Reshaping a nanobody against a ChrR-like cupin domain

The target is a ChrR-like cupin domain-containing protein from Myxococcia, possibly just one domain of it. The site spans its N-terminal stretch and a largely nonpolar patch formed mostly by its strands. The binder is a 121-residue nanobody with three variable loops, CDR1 to CDR3.

Target sequence: MATYTSDKSYTAQTEDMPWACAPTAGISFKSLRFDPLTGAGAVLIHMTPNSVYPRHIAHGGMDLLVVDGSVTYIGSLVGRGGFIHVPPGTEHEPTSASGCVLYATFAGKVENLHNLWSPRAPAAG

Starting binder: QVQLQESGGGLVQAGGSLRLSCAASGRTSIIEFMGWFRQAPGTEREFVAAINKRFGPTYYADSVKGRFTISIDKAKNTVYLQMNSLKPEDTAVYYCAALVQEWVFPYEWYWGQGTQVTVSS

Predicted complex (target, then binder):
């Protein structure tokens, strides 16, 4: 297995970055960092009101910080400034009635459990 | 969708150099990385090098670090692999790859058709 290292640090003003639309309605993102061999990285995620993020597994775990709005994670409503830790191998499907912006960092591959091009489940709410 | 067109492969003697090129077309705005993988007969395709299109960081397999240099012309959506100090072990089909982010996770690679590099001793 090959190993490699990023060769420089960088900064980004995320407000100057465009949102990229995901195939699922109501989900968009900004990629901040990604390691193409390990699958580790960091993203901003925007969820519109009443959207659902399709079920997925974070093999390296995931930390989320609610930057704006709120998200429901396993029955708990988490608002601005709130933090969510997802242990490695945990399957989850967060929802947002109000809409939100999340910062997510993950230490390995994140696997979708459904076809990315399939219609997503109806939104809760 | 993204289409990739490689060029620059060929036969070269050990110690020599080659420069591979790969032009991307189609939905190039979704490309996060461009890079190169290689595959020798009877082996798995292995990572060689990649460059983050937006931010610029480069990544190299240990086996090529110091000998190969990846670069990008963002205006042309074209990535280059400068291969110096070539060894017979570098003989392989070299595939241009684009890592696209059509979905928050996971990322999906698109592949070119490949170009043969043969390094004779």
């Amino acid at each position: 297995m090959a190993t490699y290292t990023s060769d420089k640090s960088y900064t980004a003003q995320t407000e100057d970055m465009p949102w990229a639309c995901a195939p699922t309605a109501g989900i968009s993102f900004k990629s901040l960092r990604f390691d193409p061999l390990t699958g580790a990285g960091a993203v901003l995620i925007h969820m519109t009101p009443n959207s659902v993020y399709p079920r997925h597994i974070a093999h390296g775990g995931m930390d989320l910080l609610v930057v704006d709005g709120s998200v429901t994670y396993i029955g708990s409503l988490v608002g601005r400034g709130g933090f969510i830790h997802v242990p490695p191998g945990t399957e989850h499907e967060p929802t947002s009635a109000s809409g939100c912006v999340l910062y997510a960092t993950f230490a390995g591959k994140v696997e979708n459990l459904h076809n990315l091009w399939s219609p997503r489940a109806p939104a809760a709410g | 969708q993204v289409q990739l067109q490689e060029s620059g492969g060929g036969l070269v003697q050990a110690g020599g150099s080659l420069r591979l090129s790969c032009a991307a077309s189609g939905r190039t705005s979704i490309i996060e990385f461009m890079g190169w993988f290689r595959q020798a007969p009877g082996t798995e395709r292995e990572f060689v090098a990649a460059i983050n299109k937006r931010f610029g960081p480069t990544y190299y397999a240990d086996s090529v670090k110091g000998r190969f240099t990846i670069s990008i012309d963002k205006a042309k959506n074209t990535v280059y692999l400068q291969m110096n100090s070539l060894k017979p072990e570098d003989t392989a089909v070299y595939y241009c790859a684009a890592l696209v982010q059509e979905w928050v996770f996971p990322y999906e690679w698109y592949w070119g058709q490949g170009t043969q590099v043969t390094v004779s001793s």

Numbering runs sequentially along each chain, not by an antibody scheme. All structures and outcomes here are model-based predictions, untested by experiment. Each trial modifies the incumbent, the best design so far, and every substitution is in the binder.

Q: How does Phe55Asp/Pro57Ile/Phe105Leu/Pro106Leu rate as a modification to binding?

A: Very harmful, by prediction, so the starting design stays. In that design, CDR2's Phe55 rests against the target's Tyr10, Ala12, Met17 and Leu32, with Pro57 also on Tyr10. CDR3's Phe105 nestles among target Val43, Tyr53, Met62, Phe106 and Val110, and Pro106 meets Asn112. The variant cannot be placed reliably. Losing both aromatic rings, one to a charge, is a plausible cause.

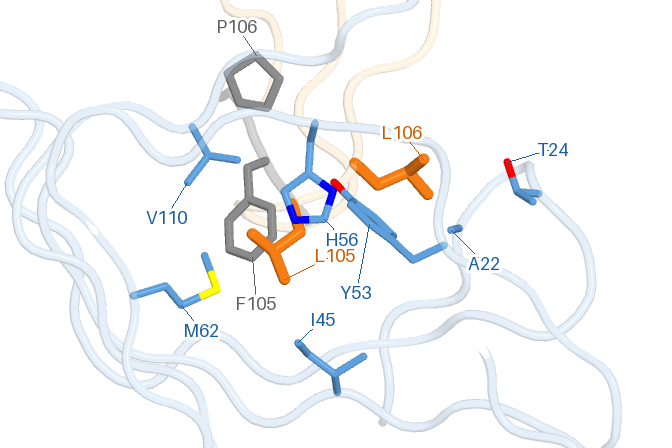
Phe105Leu and Pro106Leu near target Tyr53, Met62 and Val110, with old side chains gray, new ones orange and target residues blue. Dashes in these pictures mark polar contacts in a single prediction; a bond that most other predictions lack is treated as absent in the text.

Q: Could Glu32Phe/Pro57Val/Val100Leu/Pro106Asp weaken the interaction?

A: Unlikely; it is predicted to strengthen it greatly, and becomes the incumbent. In CDR1, Glu32 only grazed the target's Ser31, whereas Phe32 lies against Ser31 and Phe34. Val57 keeps the contact with target Tyr10, position 100 still makes no lasting contact, and Asp106 only brushes target Asn112. The new aromatic contact may outweigh hydrogen bonds lost from binder Thr58 and Tyr107, but no substitution is isolated.

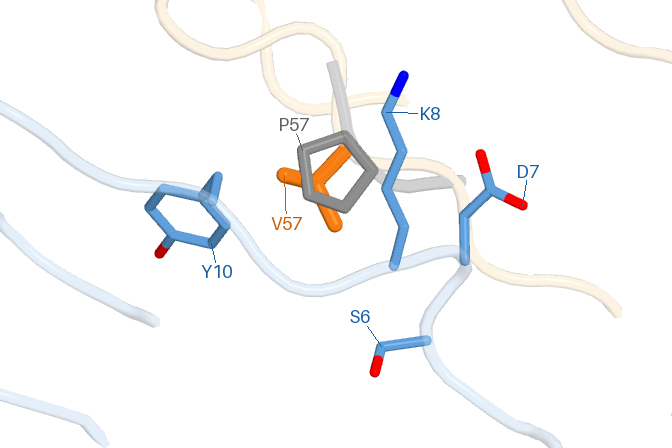
Pro57Val beside target Ser6, Asp7, Lys8 and Tyr10.

Q: Rank Trp103Gly/Tyr107Arg against the incumbent: which should bind more strongly?

A: Neither; they look equivalent in the model, and the incumbent stays. CDR3's Trp103 covered the target's Ala22, Pro23, Thr24 and Trp117, while glycine hardly reaches anything. Arg107 keeps tyrosine's contact with target Phe34 and adds a hydrogen bond to Ser31. Binder Val104 gains target Ile45, and Asp106 hydrogen-bonds to target Asn112, perhaps offsetting the missing tryptophan.

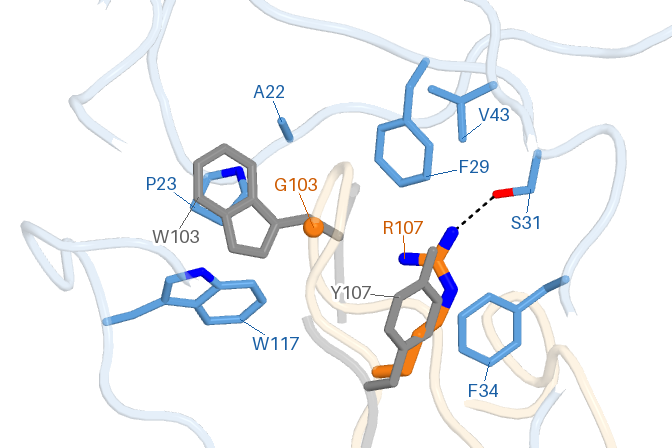
Trp103Gly and Tyr107Arg among target Pro23, Ser31, Phe34 and Trp117.

Q: If the Val104Ile/Tyr107Gln variant were made, would it lose grip?

A: Yes, its grip is expected to loosen, so it is dropped. CDR3's Val104 sat among the target's Phe29, Val43 and Tyr53, but isoleucine ends up against Phe34 instead. Gln107 still meets Phe34, while binder Gln101 loses target Phe29 and its hydrogen bond to Ser31. The larger residue at 104 may not fit valine's niche.

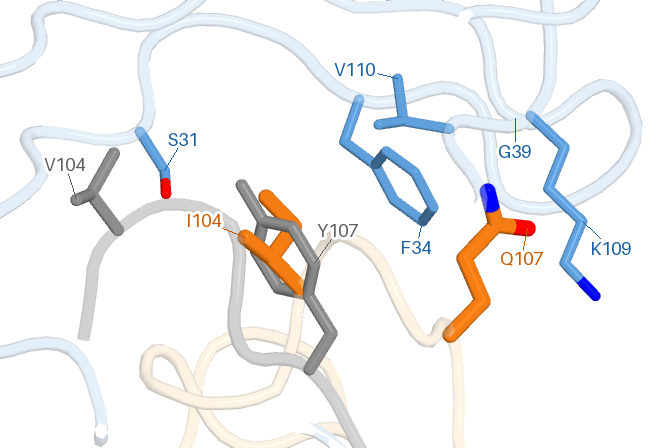
Val104Ile and Tyr107Gln near target Ser31, Phe34 and Val110, with the old binder laid onto the new pose.

Q: Does Phe33Tyr/Val104Met/Phe105Val/Trp109Ser make this binder stickier?

A: No, it is predicted to be far less sticky, and is discarded. No dependable complex emerges. In the incumbent, CDR1's Phe33 and CDR3's Trp109 both touch the target's Pro36, while Val104 and Phe105 flank its Tyr53. Lengthening one of that pair while shrinking the other, and removing the tryptophan, may spoil the nonpolar fit.

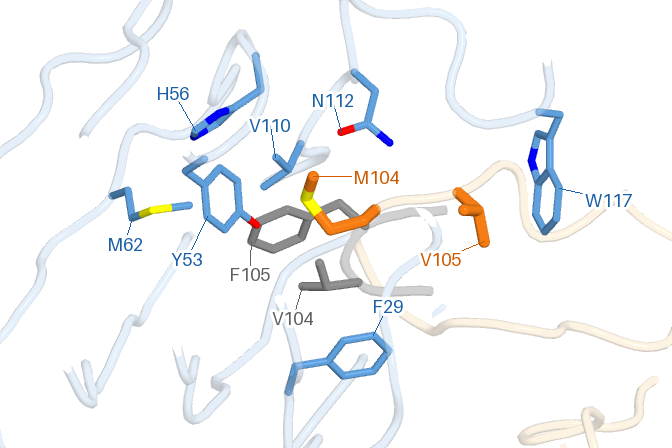
Val104Met and Phe105Val near target Phe29, Tyr53, Met62 and Val110.

Q: In terms of binding, is Trp103Gly/Tyr107Phe an improvement or a regression?

A: A predicted improvement, and the new incumbent. Gly103 again gives up the tryptophan's contacts, Val104 again reaches target Ile45, and Asp106 hydrogen-bonds to target Asn112. Phe107 stays against target Phe34. This differs from the Trp103Gly/Tyr107Arg variant only at 107, so phenylalanine is favored over arginine there, probably because a nonpolar ring suits an aromatic neighbor. Glycine's own contribution remains unknown.

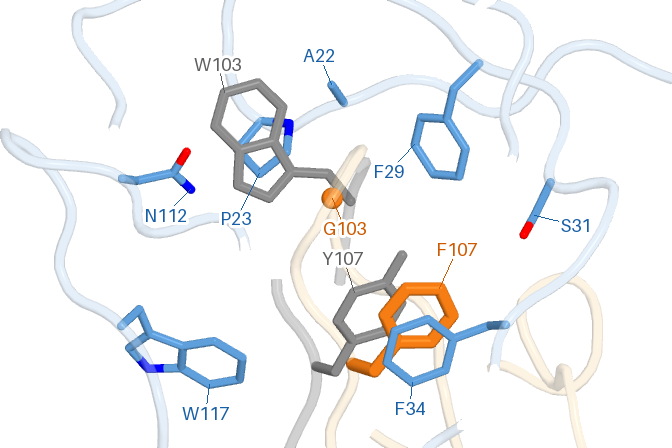
Trp103Gly and Tyr107Phe among target Pro23, Phe29, Phe34 and Trp117.

Q: How would you rate Phe33Thr/Asn52Leu as a change to binding?

A: Beneficial, the model suggests, and both are carried forward. Phe33 touched the target's Pro36; Thr33 instead leans on Tyr4 and hydrogen-bonds to it. In CDR2, Asn52 had no lasting partner, but Leu52 contacts target Tyr4 and Tyr10. Binder Ala50 also gains Tyr4. A small hydroxyl side chain and a nonpolar one seem to suit these tyrosines, though the credit cannot be divided.

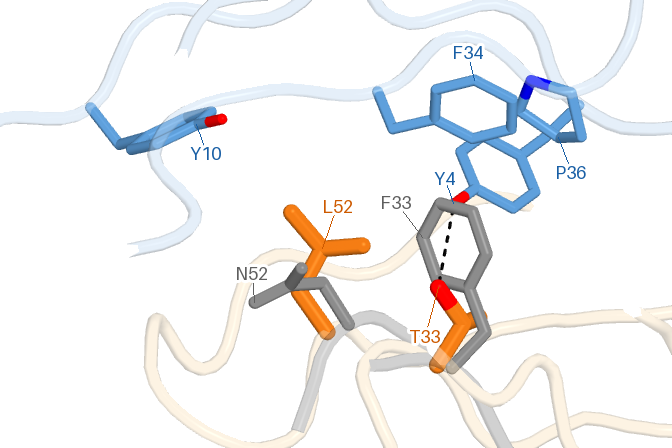
Phe33Thr and Asn52Leu near target Tyr4, Tyr10, Phe34 and Pro36.

Q: Could Leu52Asn/Gly56Leu/Glu102Leu/Phe107Leu weaken the interaction?

A: Yes, it is predicted to weaken it severely, and the incumbent holds. Returning to Asn52 forfeits the target's Tyr4 and Tyr10, the binder shifts, and its Thr33 loses Tyr4 too. Position 56 stays uninvolved, 102 still only skims target Pro23, and Leu107 keeps target Phe34. Losing hold of the tyrosines is a likely contributor.

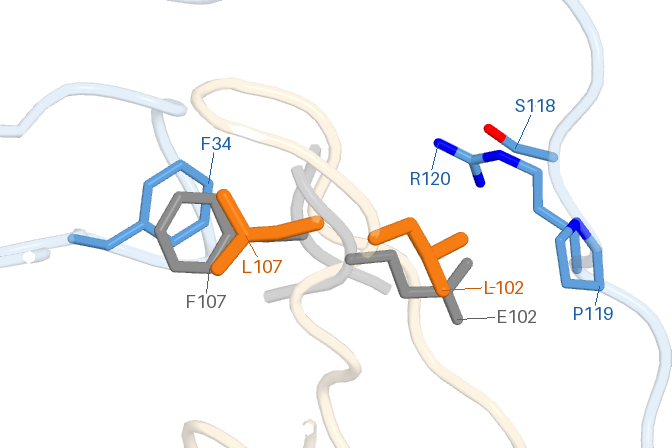
Glu102Leu and Phe107Leu near target Phe34, Pro119 and Arg120.

Q: Which ranks as the stronger predicted binder, Arg54Gln/Glu102Leu or the incumbent?

A: Neither; they compute as about equal, so nothing is adopted. CDR2's Arg54 touched the target's Met17 and Pro18, and glutamine retains Met17. In CDR3, Leu102 is as peripheral as glutamate was. Neither charge appears essential, which also suggests Glu102Leu was not the main trouble in the previous trial.

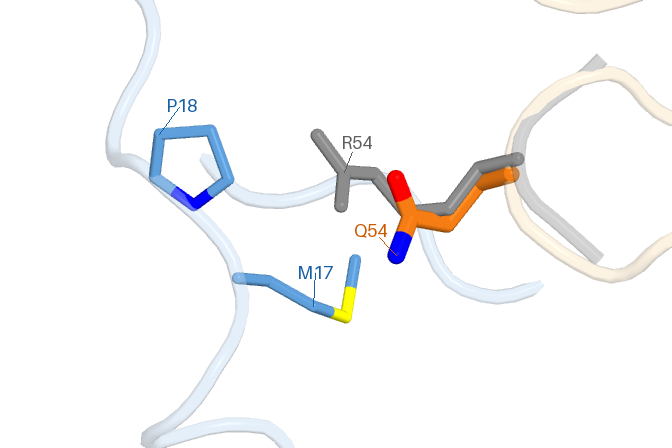
Arg54Gln beside target Met17 and Pro18.

Q: Would a Leu99Ser/Gly103Glu/Val104Phe/Phe107Ile variant lose grip on the target?

A: Yes, its modelled grip loosens sharply, and it is set aside. In CDR3, Ser99 gives up leucine's contact with the target's Phe34, which Ile107 retains, and Glu103 merely brushes Trp117. Phe104 leaves target Phe29, Ile45 and Tyr53 for Ser31, Ala42 and Phe106, keeping only Val43. The binder moves and its Thr33 loses target Tyr4. The ring may be too bulky for valine's place.

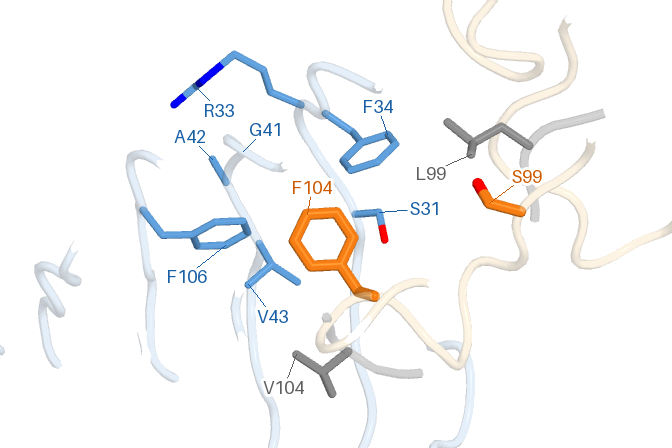
Val104Phe and Leu99Ser near target Ser31, Phe34, Val43 and Phe106.

Q: Does Leu99Arg/Phe105Tyr make the binder stickier?

A: No, much less sticky by prediction, so the incumbent remains. Arg99 still touches the target's Phe34. Tyr105 gains a hydrogen bond to target Tyr53 but loses Met62 and Phe106, moving toward Glu111 and Asn112. The binder shifts, and its Thr33 and Ala50 leave target Tyr4. The nonpolar pocket may reject a hydroxyl, though the new charge at 99 could also be responsible.

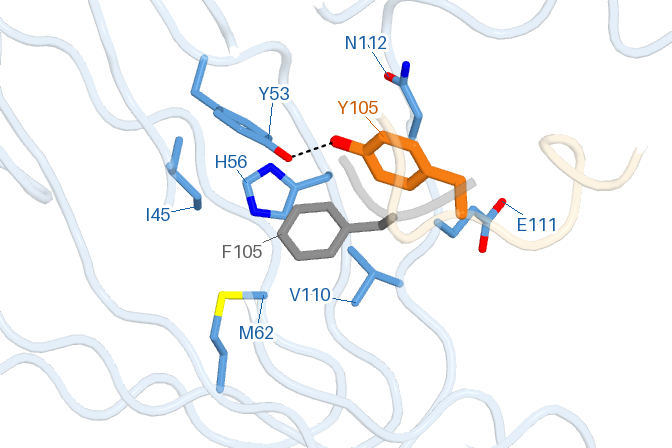
Phe105Tyr among target Tyr53, Met62, Val110 and Asn112.

Q: For binding, is Leu99Ile/Trp109Arg a step forward or back?

A: A predicted regression, and it is not kept. Ile99 holds the target's Phe34 and adds Pro36. However, Trp109 lay against target Tyr4 and Pro36, whereas arginine scarcely reaches Pro36, and binder Leu52 also loses Tyr4. A flexible, charged chain is probably a poor substitute for the broad ring here.

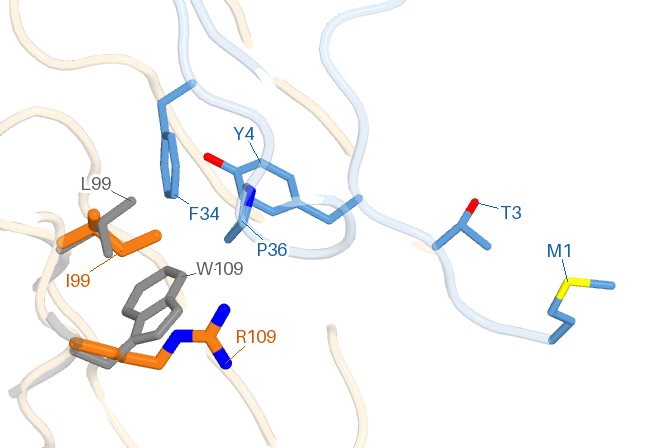
Leu99Ile and Trp109Arg near target Tyr4, Phe34 and Pro36.

Q: How does Ala50Lys/Phe55Leu rate for binding?

A: Strongly harmful, according to the prediction, leaving the incumbent in place. In CDR2, Leu55 keeps the target's Tyr10 and Met17 but loses Ala12 and Leu32. Lys50 touches target Tyr4 as alanine did, yet binder Thr33 loses its contact and hydrogen bond there. Lysine may crowd that spot, and leucine may underfill phenylalanine's.

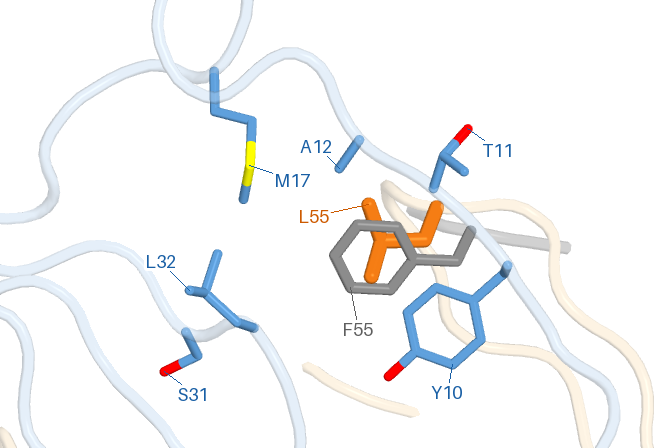
Phe55Leu among target Tyr10, Ala12, Met17 and Leu32.

Q: Might Phe32Ile/Val104Tyr weaken the interaction?

A: Yes, a large weakening is predicted, and the variant is dropped. The model finds no trustworthy arrangement for it. In the incumbent, Phe32 lies along the target's Ser31, Arg33 and Phe34, and Val104 fits among Phe29, Val43, Ile45 and Tyr53. Every larger residue tried at 104 accompanies a setback, suggesting tight space, although none is tested alone.

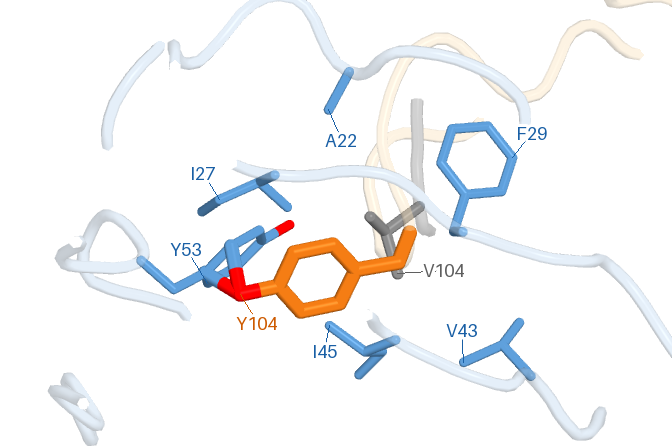
Val104Tyr among target Phe29, Val43, Ile45 and Tyr53.

Q: Rank Ala50Gly/Phe55Asp/Val57Ile/Gly103Thr against the incumbent: which is expected to bind more strongly?

A: The incumbent, by a wide predicted margin, so it stays. The variant's placement is too uncertain to read contacts from. It alters the binder residues against target Tyr4 (Ala50), Lys8 and Tyr10 (Val57), and the patch around Leu32 (Phe55), plus the nearly free Gly103. As in the first trial, aspartate in nonpolar surroundings is a reasonable but unproven suspect.

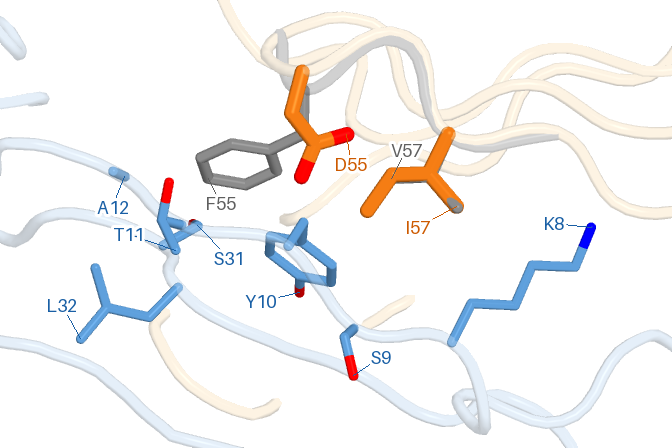
Phe55Asp and Val57Ile near target Lys8, Tyr10 and Leu32, with the variant laid onto the earlier design's pose.

The best design overall carries Glu32Phe/Phe33Thr/Asn52Leu/Pro57Val/Val100Leu/Trp103Gly/Pro106Asp/Tyr107Phe. It is predicted to bind far better than the start, with a confidently modelled interface.

Final binder: QVQLQESGGGLVQAGGSLRLSCAASGRTSIIFTMGWFRQAPGTEREFVAAILKRFGVTYYADSVKGRFTISIDKAKNTVYLQMNSLKPEDTAVYYCAALLQEGVFDFEWYWGQGTQVTVSS

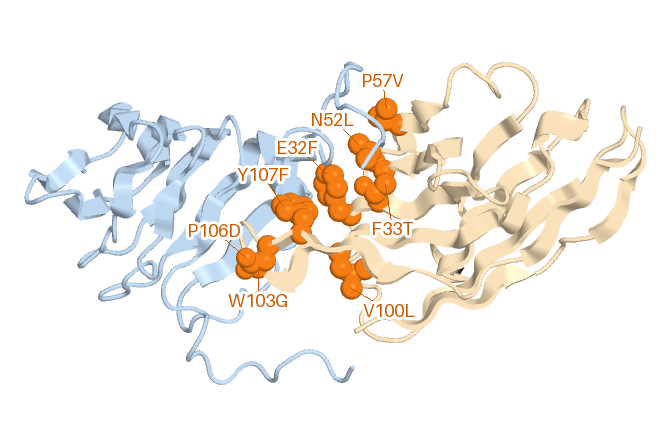
The whole final complex, with the target pale blue, the binder pale orange and side chains that differ from the start as orange spheres.

For this target, the predictions favor mostly nonpolar contacts in three areas. In CDR3, they favor compact Val104 against target Phe29, Val43, Ile45 and Tyr53, and Phe105 against Tyr53, Met62, Phe106 and Val110. Around target Phe34, they favor binder Phe32, Leu99 and Phe107. Along the target's N-terminal stretch, they favor binder Thr33, small Ala50, Leu52 and Trp109 around Tyr4, with Phe55 and Val57 by Tyr10. Binder Gln101 and Asp106 add hydrogen bonds to target Ser31 and Asn112, while binder positions 54 and 102 look tolerant and 103 needs no large side chain.

The predictions argue against enlarging binder position 104, replacing the rings at 55, 105 or 109, putting charge at 50 or 99, and disturbing the contacts with target Tyr4. Because the substitutions all came in groups, these preferences for individual positions are largely inferred.